# Minibinder replacements against an OsmC family protein

The target was an OsmC family protein from Gaiella sp.

Target sequence: MSTRTKSFDYAVSVDETWDARSDRGGGVLPGAEEASWTPEHLLLAALVRCTLTSLRHHCVRAGIVLTASASAHGVVTRREVDGRYAFVLVSVEANVSFDPKPDEAAVAELLEKGERDCFIGASLLPSPIYAWRVA

Starting binder: QLTVADYAKMDSAQAERLLDAMEADPNGRKAVDELVAEQRAKSPKLDADALREQFARILYFQQKLGGGQPVNSIQRKLAGVKVTPAMRAVIDE

Predicted structure:
Amino acid sequence: MSTRTKSFDYAVSVDETWDARSDRGGGVLPGAEEASWTPEHLLLAALVRCTLTSLRHHCVRAGIVLTASASAHGVVTRREVDGRYAFVLVSVEANVSFDPKPDEAAVAELLEKGERDCFIGASLLPSPIYAWRVA
Amino acid sequence: QLTVADYAKMDSAQAERLLDAMEADPNGRKAVDELVAEQRAKSPKLDADALREQFARILYFQQKLGGGQPVNSIQRKLAGVKVTPAMRAVIDE
Repeated sequence: MSTRTKSFDYAVSVDETWDARSDRGGGVLPGAEEASWTPEHLLLAALVRCTLTSLRHHCVRAGIVLTASASAHGVVTRREVDGRYAFVLVSVEANVSFDPKPDEAAVAELLEKGERDCFIGASLLPSPIYAWRVA
Repeated sequence: QLTVADYAKMDSAQAERLLDAMEADPNGRKAVDELVAEQRAKSPKLDADALREQFARILYFQQKLGGGQPVNSIQRKLAGVKVTPAMRAVIDE
């Protein structure tokens, strides 16, 4: 057997009513909610969820229970480099606690790995700006 | 427990006023300028003006919500910014 880089596949569909469905089930993301859940809000929600999932993964491997809540925001404007509208800032602000609580160096390492291994954050042209509060 | 709403309370106008107050002090201006340069060196697609406003939001986050040790270079540099009376007034709105 040859060695292969591990990959993860995801699919979604959008129908004529603009309802979105995941290849993993879980119901419908309604098209009718676009005024409240814009594509930009969905991207920011995905960024938060991805970051916290990445951090939790590293915490589990270290024998640590993570408790977390977070927010994200982003700015879309005309980019200097090409004159196109796109995100020019995305950020995550999070409150986290660890049980058992590791020392400061270990906390910093967990957070760095959480940021590093977030697939969404790693895919964005402007790297996310993170602010953490460790309880 | 702090919530998502606690992190989102500062609007753009308040963030701009805090940034102005930060930059009115030479040490605050120096910290913001250095952070902008550092972050844009790492990620050139970041907008300088958006970064400045975000640094004000992070300072607000650290001051308003309290917290332990700053955990990254941005938070450490912002933790070293002295909060002036003008800045405090904006934070306490």

All complexes described here were modelled, and every binding outcome is a prediction drawn from them rather than a measurement.

## The binder's N-terminus and the approach to helix 4

The first mutant, L to V at position 2, was predicted to bind about as tightly as the starting design. The leucine had rested against target R133, while the shorter valine made no lasting contact, suggesting that this touch mattered little. The starting sequence remained the working design.

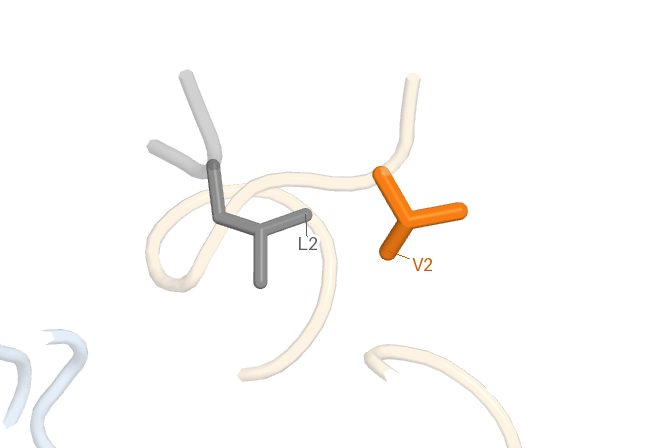
L to V at position 2, with the old binder overlaid on the new pose, the old side chain gray and the new one orange; target residues, blue in these close-ups, are too distant to appear. Each close-up shows one of several predicted models, with close polar atoms joined by dashes; some don't hold up in repeat predictions, and the text doesn't count them.

With K to D at position 45, the modelled interaction got stronger. Both side chains lay against the target's loop residues L125 and P126, but lysine also put a positive charge near target R79. Relief of that repulsion probably explained the gain, and this mutant became the working design.

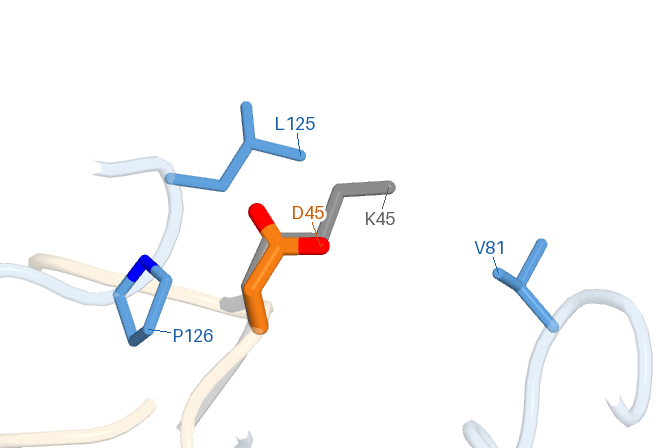
K to D at position 45, with target V81, L125 and P126.

L to Q at position 51, in binder helix 4, was predicted to impair binding severely. The leucine had covered I129 on a target strand, and with glutamine the binder could not be placed reliably. A polar amide was probably a poor partner for that hydrophobic surface.

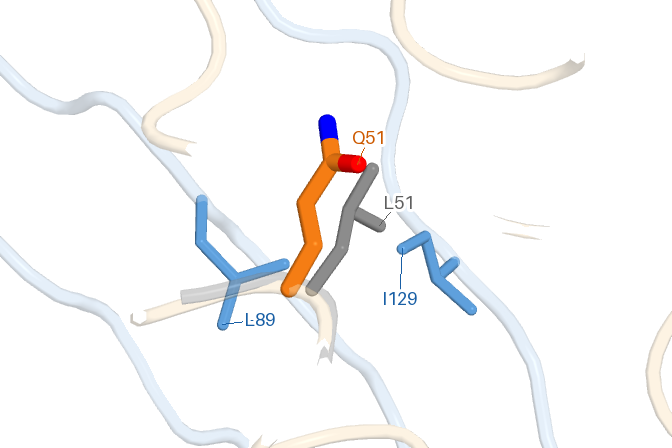
L to Q at position 51, with target L89 and I129.

Combining D to S at position 45 with F to Y at position 61 left predicted binding essentially unchanged. Serine kept the contacts with target L125 and P126. Tyrosine still lay across target E93, A131 and R133, and added hydrogen bonds to N95 and the backbone of A94. These brought the pair no net benefit, and neither replacement was kept.

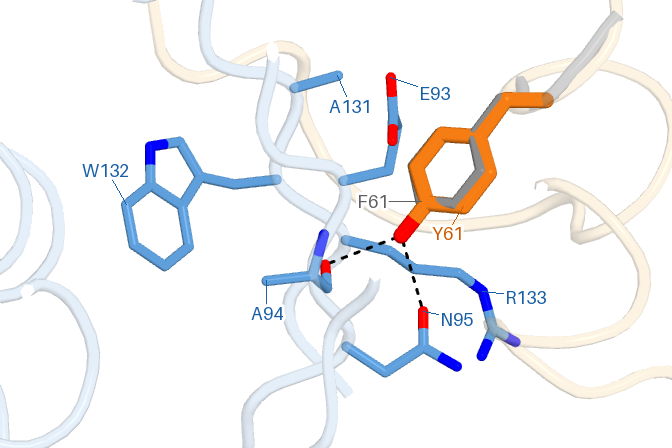
F to Y at position 61, with target E93, A94, N95 and A131 to R133.

S to A at position 43 was expected to hurt. The binder's serine had hydrogen bonded to the backbone of target L125 and S127, whereas alanine, lacking a hydroxyl, made no persistent contact. Neighbouring contacts also shifted, but the lost polar anchor seemed the likeliest cause.

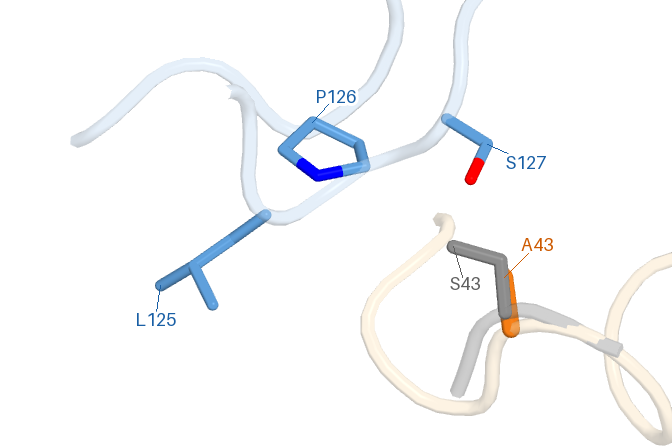
S to A at position 43, with target L125, P126 and S127.

The modelled interaction held steady with D to Q at position 45, so aspartate stayed. Glutamine met the same target residues, L125 and P126. Since a neutral side chain served equally well, the earlier gain probably came from removing lysine's positive charge rather than adding a negative one.

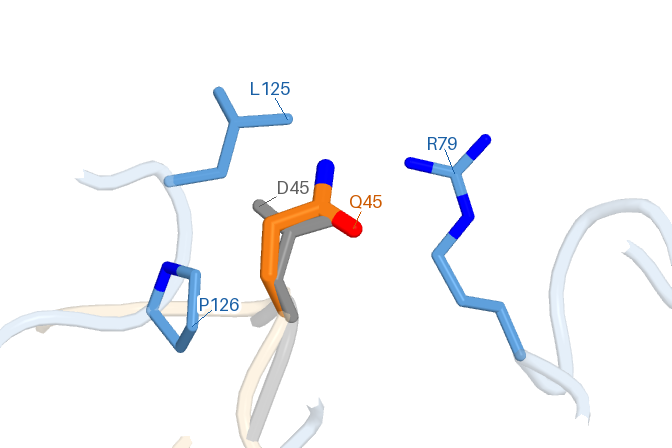
D to Q at position 45, with target R79, L125 and P126.

Q to H at position 39, in binder helix 3, was predicted to destabilize the complex greatly. Glutamine had leaned on target I129, and the mutant gave no trustworthy binding arrangement. The rigid ring may have fitted poorly, though the old contact alone did not explain so large a loss.

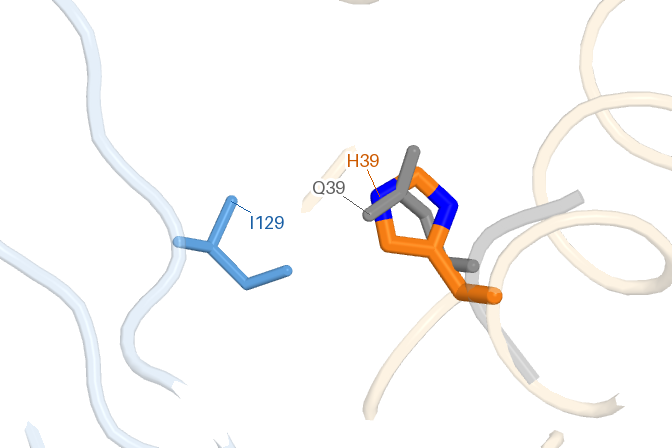
Q to H at position 39, with target I129.

A mutant carrying L to E at position 46 and N to L at position 72 was predicted to bind far more weakly, and its placement was uncertain. Binder L46 had nestled among target L89, P126 and I129, an unfavorable setting for a charge. Binder N72 had hydrogen bonded to the backbone of target Y130, which a leucine side chain cannot do. Either replacement could have been responsible.

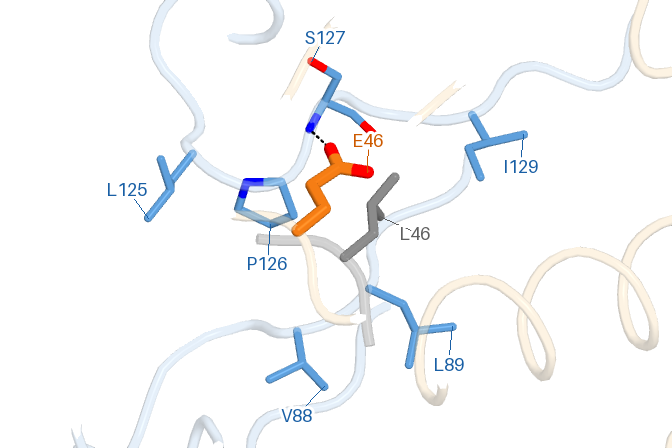
L to E at position 46, with target V88, L89, L125 to S127 and I129.

Together, Q to N at position 1 and S to D at position 43 were predicted to improve binding. Position 1 had no regular target contact before or after. Aspartate 43 gave up serine's hydrogen bond to target L125, kept one to the S127 backbone and settled against P126. Binder A50 and L51 also gained contact with target L89, and binder F61 with W132, while a few other contacts faded. The replacements were not tested separately, and both entered the working design.

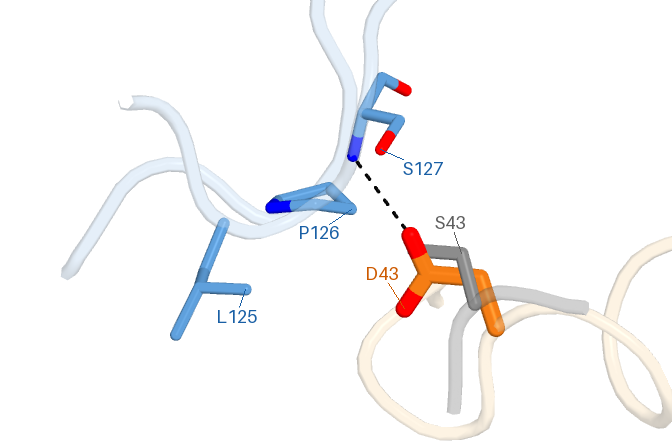
S to D at position 43, with target L125, P126 and S127.

## Contacts along the target's strands

The modelled interaction got weaker with V to I at position 32 plus D to P at position 47. Position 32 stayed off the interface. Proline still touched target V88 and removed a negative charge near target E80, but the backbone hydrogen bond with V88 disappeared, consistent with proline's lack of an amide hydrogen. Binder R40 also lost its salt bridge to target E80, and binder D43 its hold on P126 and S127. Proline may have distorted the loop, although the pair left its share uncertain.

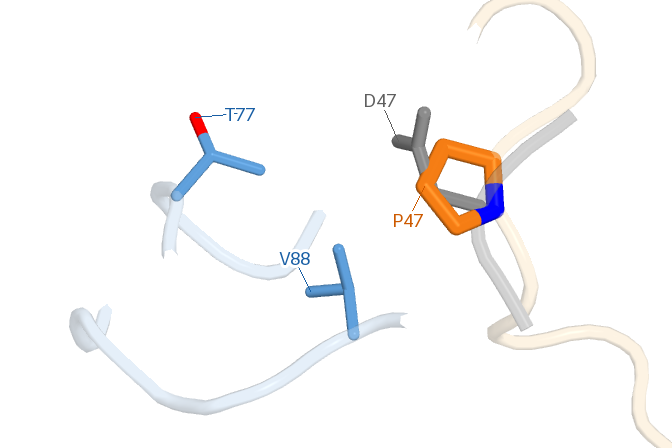
D to P at position 47, with target T77 and V88.

F to M at position 61 was predicted to weaken binding. In the working design, the ring spanned target E93, A94, A131, W132 and R133, while methionine reached only A131. A broad aromatic face seemed to cover these strands better than a flexible chain, in keeping with the earlier tolerance of tyrosine.

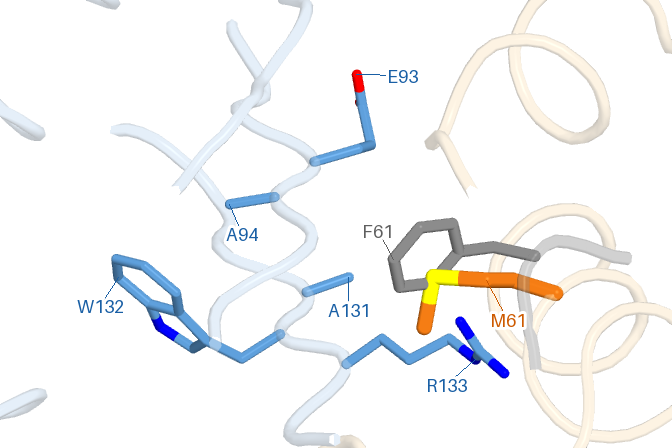
F to M at position 61, with target E93, A94 and A131 to R133.

N to S at position 72 was expected to hurt badly. Asparagine's hydrogen bond to the backbone of target Y130 gave way to a faint touch, and binder F61 lost contact with target W132. Serine, though polar, was probably too short to make the bond. This replacement showed that position 72 was sensitive on its own.

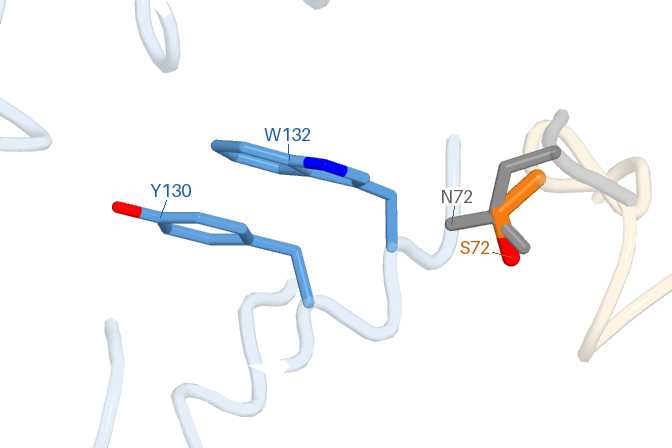
N to S at position 72, with target Y130 and W132.

Predicted binding fell sharply for F to L at position 61 combined with G to S at position 67, and no dependable complex emerged. Leucine removed the aromatic ring that had covered the target's strands. The binder's glycine had only grazed target R133, but it may have allowed a loop shape that serine disfavors. The two effects could not be separated.

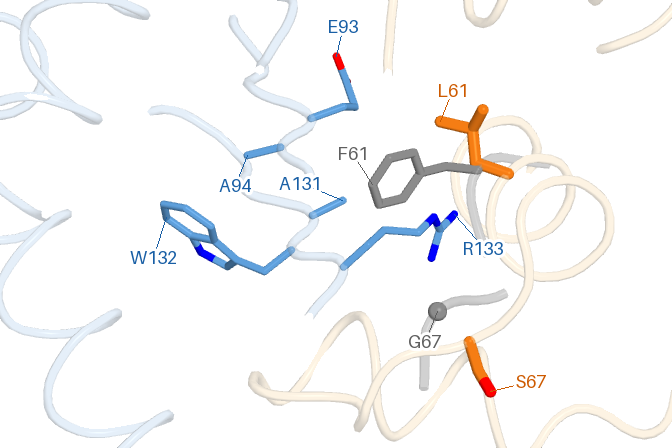
F to L at position 61 and G to S at position 67, with target E93, A94 and A131 to R133.

## The binder's N-terminus and the face of helix 4

L to N at position 2, paired with Q to N at position 69, made no appreciable difference to predicted binding. Binder L2 had by then no consistent target contact, and asparagine merely brushed target S69. At binder position 69, simple contact with target E104 became a hydrogen bond, while binder V4 slipped away from target S69 and A94. The pair was set aside.

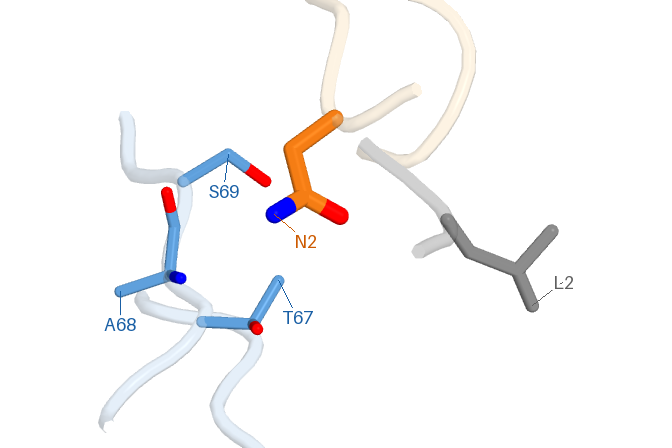
L to N at position 2, with the old binder overlaid on the new pose and target T67, A68 and S69.

The mutant with L to F at position 2 was predicted to bind much more tightly. Neither side chain held a stable contact with the target. Elsewhere, binder L65 gained contact with target N95, and binder V4 lost contact with A94. These small shifts did not explain the size of the gain. Phenylalanine was carried into the working design.

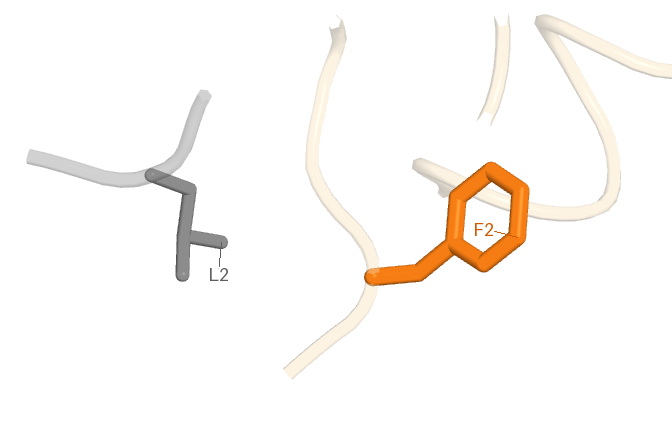
L to F at position 2, with the old binder overlaid on the new pose and no target residue near enough to draw.

A to R at position 50 was predicted to destabilize the complex substantially. Alanine had fitted against target V75 and L89. Arginine kept only V75, and the salt bridge between binder R40 and target E80 vanished. A long, charged side chain was probably ill suited to this close hydrophobic contact.

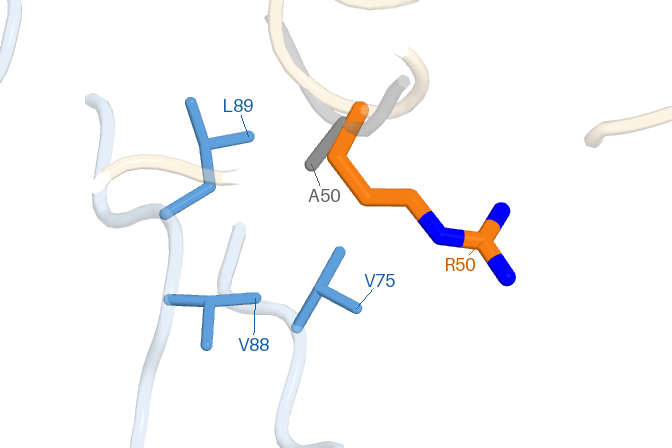
A to R at position 50, with target V75, V88 and L89.

With Q to F at position 54, the modelled interaction became far weaker. Glutamine had hydrogen bonded to target H73, S91 and E93. Phenylalanine still touched L89 and S91 and reached I129, but could make none of those bonds, and binder Y7 also lost its hydrogen bond to target E93. The added hydrophobic contact apparently could not make up for the polar network.

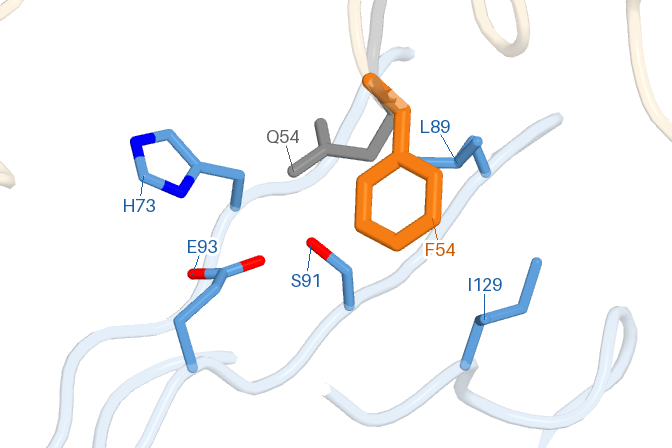
Q to F at position 54, with target H73, L89, S91, E93 and I129.

## What the predictions favored for this target

The best design overall carried Q to N at position 1, L to F at position 2, S to D at position 43 and K to D at position 45. It was predicted to bind far more tightly than the starting design, with a confidently modelled interface.

Final binder: NFTVADYAKMDSAQAERLLDAMEADPNGRKAVDELVAEQRAKDPDLDADALREQFARILYFQQKLGGGQPVNSIQRKLAGVKVTPAMRAVIDE

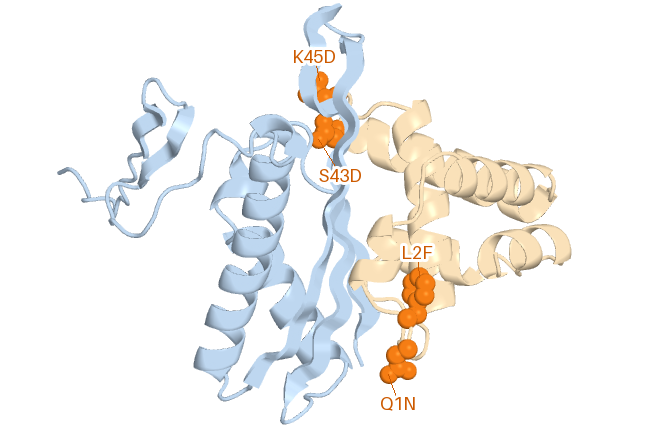
The whole final complex, with the target pale blue, the binder pale orange and the side chains that differ from the start as orange spheres.

The predictions favored a binder helix 4 that matched the mixed chemistry of the target's strands: a small residue at 50 against V75 and L89, a hydrophobic one at 51 near L89 and I129, glutamine at 54 bonding to H73, S91 and E93, and an aromatic ring at 61 beside A131 to R133.

In the binder's loops, they favored hydrogen bonds to the target's backbone, from asparagine at 72 to Y130, from aspartate or serine at 43 to S127, and from the main chain at 47 to V88. Phenylalanine at 2 was also favored, for reasons the contacts left open.

The models argued against a positive charge at binder position 45 near target R79, histidine at 39, arginine at 50, glutamine at 51, phenylalanine at 54, and loss of the ring at 61 or the amide at 72. Glutamate at 46, proline at 47 and serine at 67 were also suspect, though each appeared only alongside another replacement.